# A nanobody interface on a Kribbella TIGR04222 protein

A tryptophan in a loop was the most distinctive residue of the site on the target, a TIGR04222 domain-containing membrane protein from Kribbella. All structures and binding effects were computed rather than measured, and may be mistaken.

Target sequence, possibly a single domain: MTRAAALSLHELSYLCGGPRRAVLTAVLALCQSEQLEIGADGRAHRLDEVGWGDALEQAVLDVVPSAGLELESIVDAVAESKAMRATRGMLAARGLALRWFPGLTGAGRRARHEVLTNPPEGLRRIAVLGAEAIQDAQLRRTLTDPTYRQRLTLTPCQTVELTP

Starting nanobody (VHH): EVQLVESGGGLVQAGGSLRLSCVASGITIDNSWMAWYRQPPGNERDWVATIFDGNTKYADSVKGRFTVSRDNAKNTLYLQMNSLEPEDTATYYCWDHSYYIWGQGTLVTVSS

Residues were numbered sequentially along each chain, without an antibody scheme. Binder W33, T50, F52 and K57 initially surrounded that tryptophan, target W52, while CDR3 met the target's N-terminal segment and nearby helices. Each variant was built from and compared with the reference, the best design up to that point.

## CDR3 position 100 and CDR2

For Y100->K in CDR3, the prediction was worse binding. The tyrosine had packed against target L9, A29, Q32 and L123 and hydrogen-bonded to Q32, whereas the lysine variant could not be placed reliably. A flexible, charged chain probably suited this largely nonpolar patch poorly.

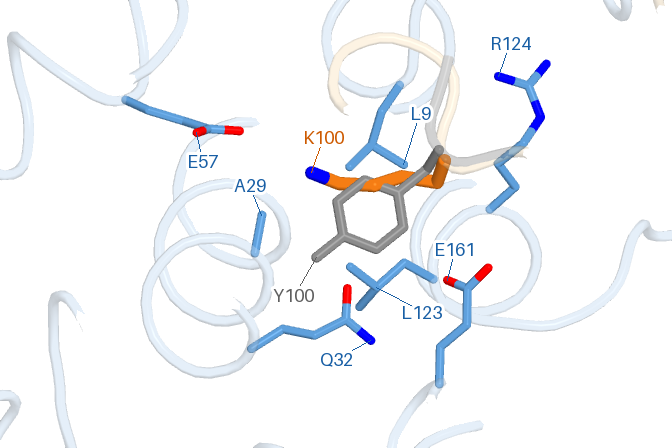
Y100->K near target L9, A29, Q32 and L123, with the old side chain gray, the new one orange and target residues blue. Here and below, any dashes link polar atoms that lie close in one sampled model; the text follows the consensus of the predictions, so the two can differ.

F52->L in CDR2 made the modelled interaction neither stronger nor weaker, and was not retained. Leucine lay against target W52 and G53 as phenylalanine had, suggesting that an aromatic ring was dispensable here.

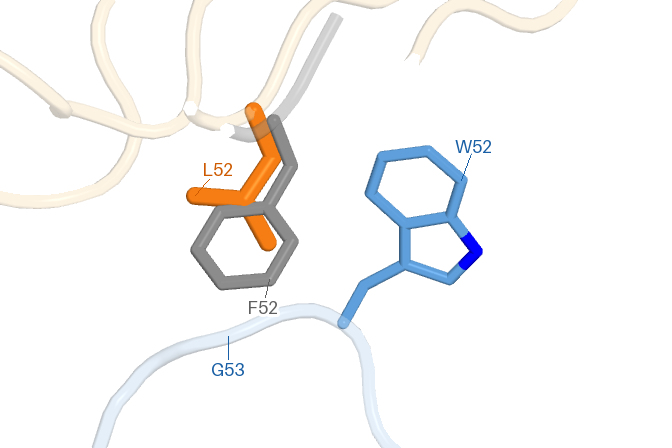
F52->L beside target W52 and G53.

The binder bearing Y100->W outperformed the reference in the predictions and replaced it. Tryptophan gave up the hydrogen bond to target Q32 but kept the tyrosine's packing partners and added R124; binder W33 also reached target G53. The broader ring plausibly covered the patch more fully.

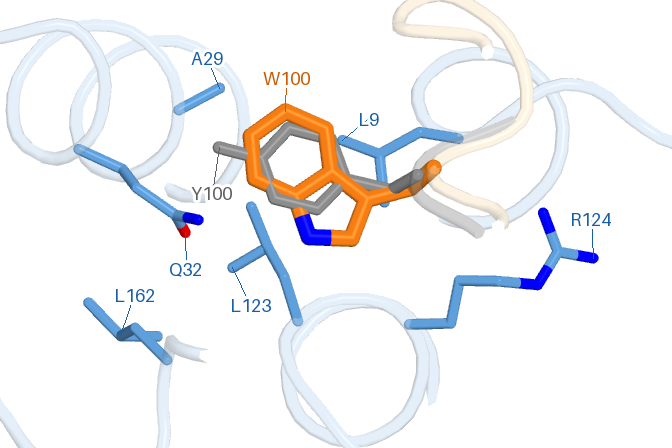
Y100->W among target L9, A29, Q32, L123 and R124.

T50->F in CDR2 was predicted to hurt binding. Threonine had rested against target W52, and no dependable pose emerged with phenylalanine. The ring may have been too bulky for a space shared with other binder side chains.

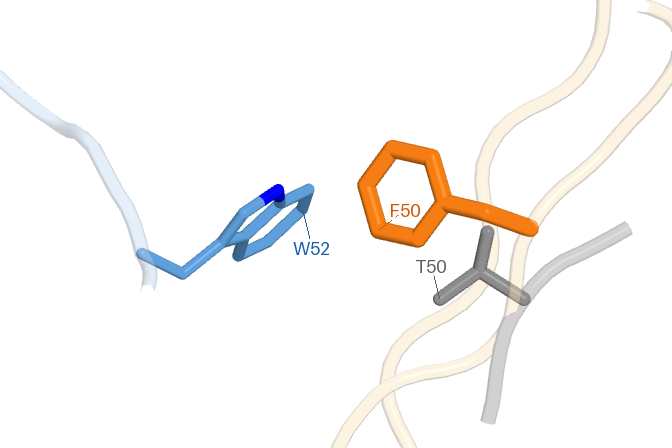
T50->F beside target W52.

## CDR3 positions 98 and 99, and CDR2 position 50

Y99->E in CDR3 greatly weakened the computed association. Tyrosine had lain along target A6, L7 and S8, with a backbone hydrogen bond to R124. Glutamate left the pose uncertain, perhaps because a carboxylate could not replace that packing, even with an arginine nearby.

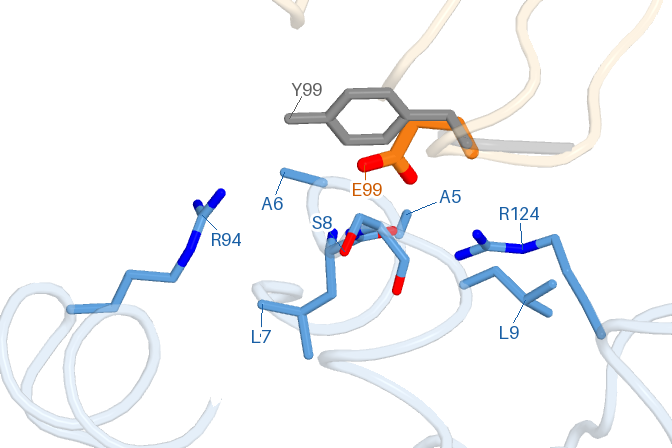
Y99->E laid onto the reference pose, near target A6, L7, S8 and R124.

S98->K, also in CDR3, was a large predicted loss for binding. Serine had formed a main-chain-to-main-chain hydrogen bond with target L9, and the variant had no reliable placement. Such bonds require close approach, which a long, charged side chain may have obstructed.

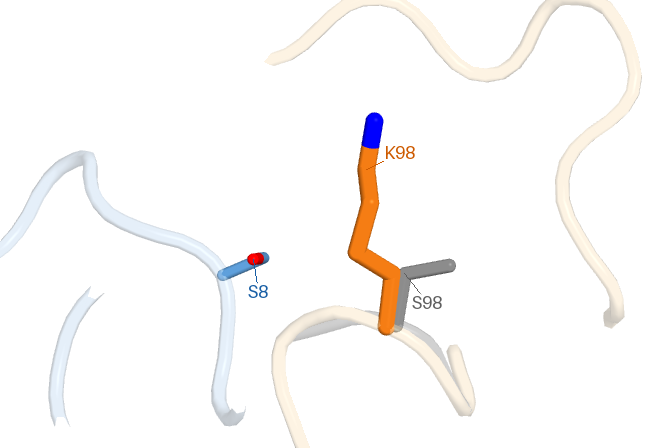
S98->K laid onto the reference pose, near target S8.

For Y99->D, the prediction was much worse binding. No trustworthy pose replaced the tyrosine's contacts along target A6 to S8. Aspartate offers even less nonpolar surface than glutamate, and probably shared its mismatch with this segment.

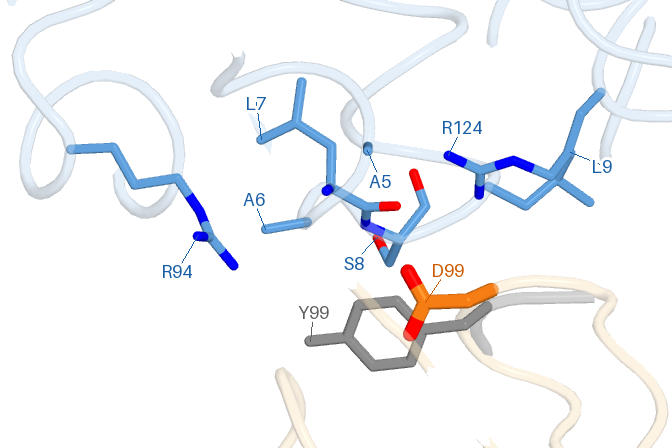
Y99->D laid onto the reference pose, near target A6, L7, S8 and R124.

T50->E made the modelled interaction far weaker. Where threonine had touched target W52, glutamate gave no well-defined complex. Like phenylalanine, it was larger than threonine, and burying its charge against the indole ring may have added to the cost.

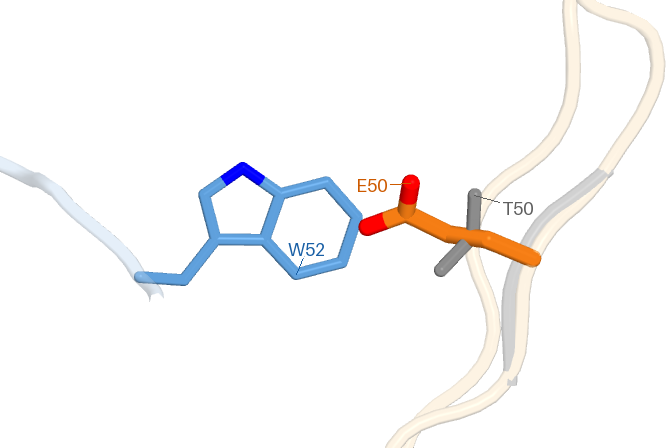
T50->E laid onto the reference pose, beside target W52.

## CDR1 and the contacts around target W52 and A6

The binder bearing G26->H in CDR1 performed like the reference in the predictions and was set aside. Both residues only grazed target A6, so the added ring apparently found little to engage.

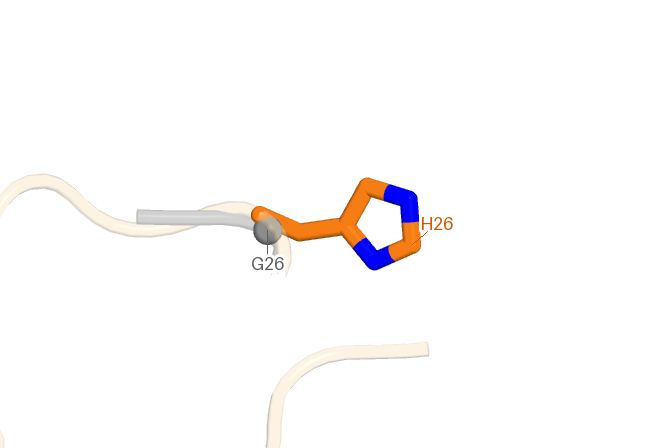
G26->H, with no target residue close enough to be drawn.

Together, T50->Q and Y99->V were predicted to hurt binding severely. Threonine had contacted target W52 and tyrosine the A6 to S8 stretch, but the double variant could not be positioned with confidence. Glutamine may have been too long or valine too short; their effects could not be separated.

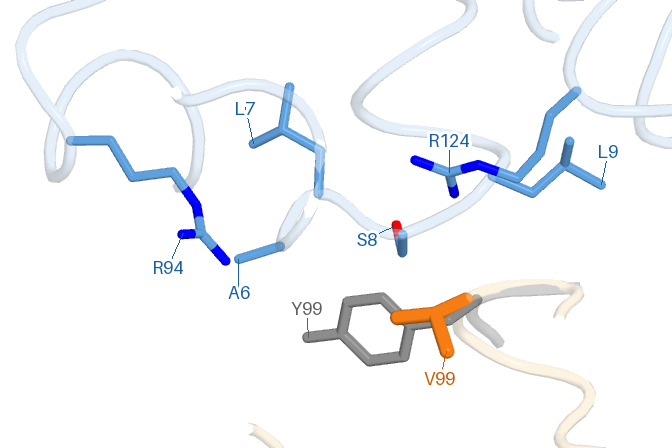
Y99->V, from the double variant, near target A6, L7, S8 and R124.

W33->I in CDR1 greatly strengthened the computed association, and the variant became the reference. Isoleucine kept the tryptophan's packing on target W52 and G53 and added D54. Binder W47 and H97 gained contact with target W52, while binder F52 and K57 lost it. The smaller, branched side chain seemingly let the target loop settle into a better fit.

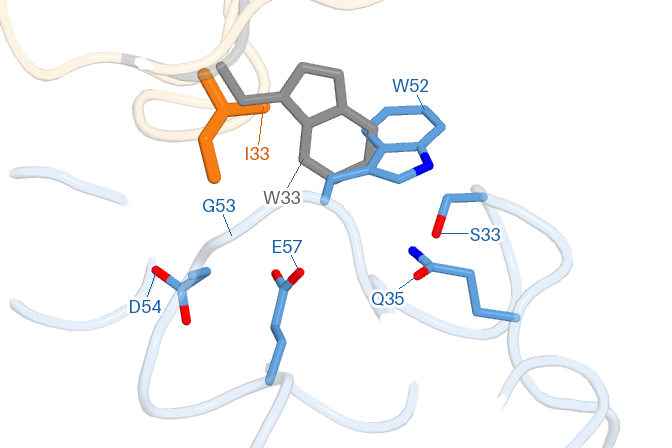
W33->I beside target W52, G53 and D54.

## CDR3 against the N-terminal segment and helices

The reversion W100->Y was a predicted loss for binding. Tyrosine restored the hydrogen bond to target Q32 and exchanged contact with R124 for L162, and binder F52 returned to target W52. These contacts did not clearly explain the loss, although it agreed with the earlier preference for the larger ring.

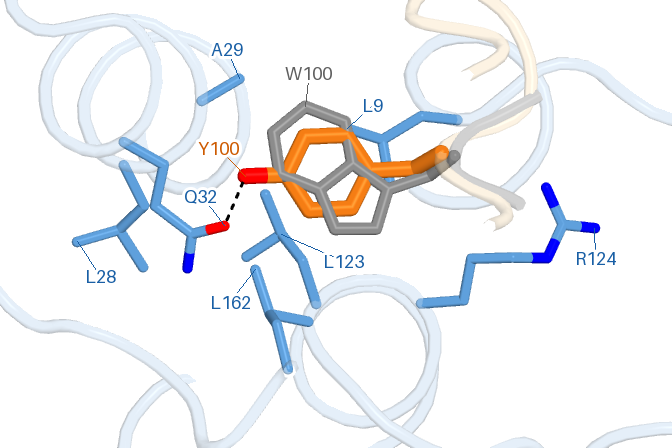
W100->Y among target L9, A29, Q32, L123, R124 and L162.

For W100->R, the prediction was far worse binding. The tryptophan's packing on target L9, A29, Q32, L123 and R124 gave way to an unresolved pose. As with lysine, a positive charge probably sat badly among nonpolar residues and near R124.

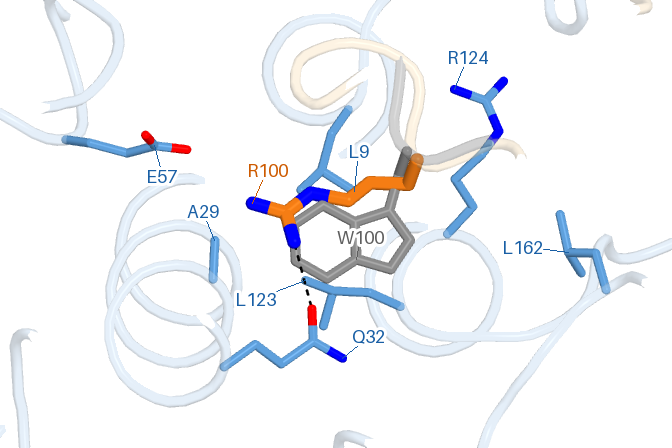
W100->R near target L9, A29, Q32, L123 and R124.

Y99->R made the modelled interaction much weaker. Arginine kept the backbone hydrogen bond to target R124 and formed another with the main chain of A6, but the packing along A6 to S8 disappeared and the binder shifted. With the acidic variants, this suggested that position 99 needed nonpolar surface more than charge of either sign.

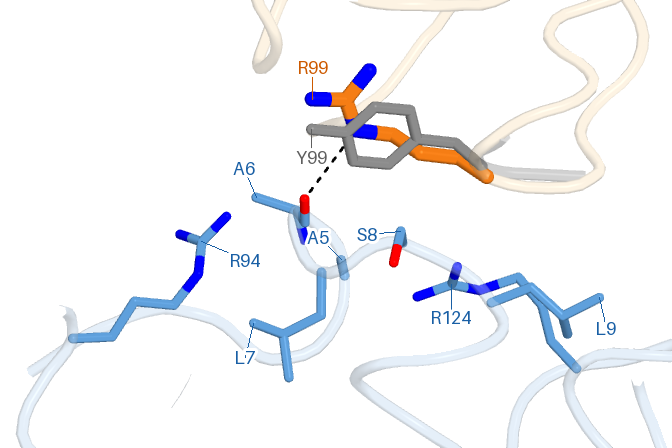
Y99->R near target A6, L7, S8 and R124.

The binder bearing S98->D fell far short of the reference in the predictions. Serine's main-chain bond to target L9 could not be confirmed, because the pose was uncertain. Aspartate and lysine are both larger than serine and charged, and either property may have disturbed this close contact.

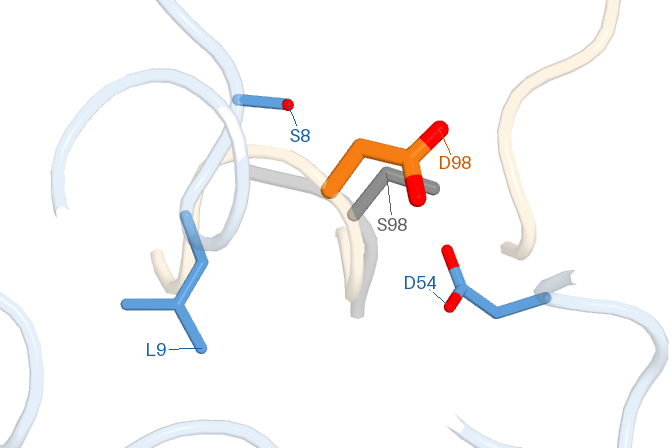
S98->D laid onto the reference pose, near target S8, L9 and D54.

## CDR1, CDR2 and CDR3 position 99

I27->L in CDR1 was predicted to hurt binding. Isoleucine had brushed target A6, whereas leucine made no consistent contact and the binder moved. Binder I33 lost target G53 and D54, and binder F52 replaced W47 against target W52. The altered branching may have reshaped CDR1, affecting the interface indirectly.

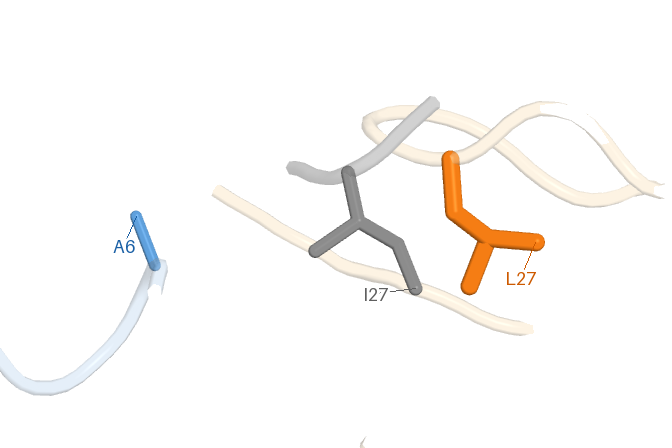
I27->L near target A6.

F52->Q strengthened the computed association and was carried forward. By this stage the phenylalanine packed only on target G53; glutamine kept that contact and hydrogen-bonded to the glycine's backbone. An amide can satisfy an accessible peptide group as phenylalanine and leucine cannot, which likely explained the gain. Elsewhere, binder V2 met target A5, binder I27 settled on A6, and binder A35 replaced W47 against target W52.

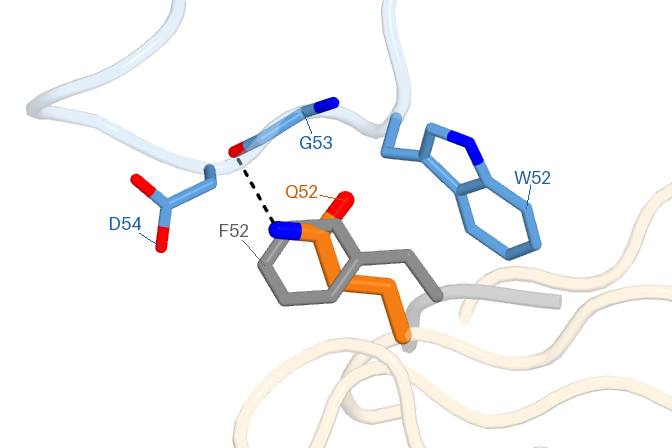
F52->Q beside target W52, G53 and D54.

S32->H in CDR1 with Y99->M in CDR3 was a predicted gain for binding, and both were kept. Neither residue at position 32 touched the target consistently. Methionine retained the packing on target A6 and L7 and the backbone bond to R124, but not the contact with S8. Binder Y93 reached target P164, and binder W100 gained a hydrogen bond to target Q32. An uncharged, flexible chain plausibly suited position 99, but neither substitution could be credited alone.

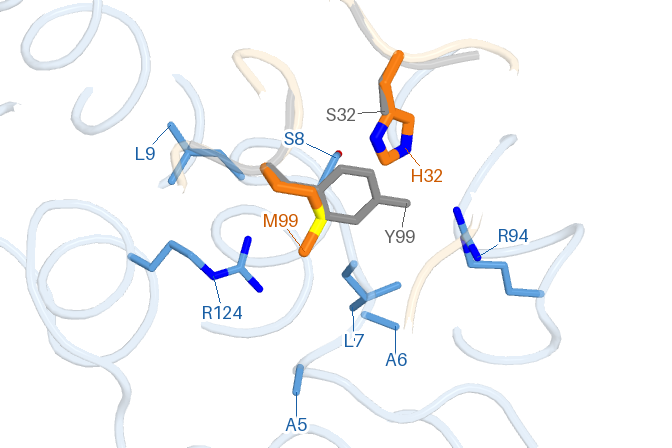
Y99->M and S32->H, with target A6, L7, S8 and R124.

## The complete interface

The best design overall combined S32->H, W33->I, F52->Q, Y99->M and Y100->W. It had a confidently modelled interface and was predicted to bind far better than the starting nanobody.

Final sequence: EVQLVESGGGLVQAGGSLRLSCVASGITIDNHIMAWYRQPPGNERDWVATIQDGNTKYADSVKGRFTVSRDNAKNTLYLQMNSLEPEDTATYYCWDHSMWIWGQGTLVTVSS

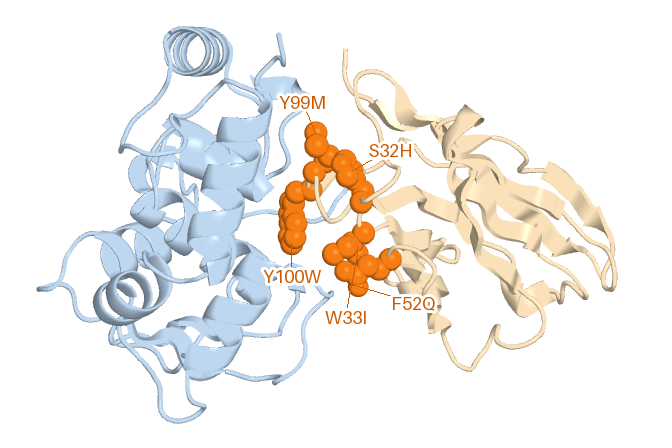
The whole final complex, with the target pale blue, the binder pale orange and side chains differing from the start as orange spheres.

The predictions favored compact side chains around target W52 and its loop: isoleucine at binder position 33, threonine at 50, and glutamine at 52 to bond with the backbone of target G53. Binder A35, Y37, W95 and H97 completed the surroundings of target W52, and H97 also hydrogen-bonded to target E57.

In CDR3, they favored serine at 98 for the main-chain bond to target L9, a sizeable uncharged residue at 99 (tyrosine, or methionine as tested with H32) along target A6 and L7, and tryptophan at 100 against target L9, A29, Q32 and L123. Binder framework residues R45, Y93 and W102 covered the target's C-terminal end, though their importance was untested.

The predictions argued against charged side chains at binder positions 98 to 100, larger or charged ones at 50, and leucine in place of isoleucine at 27.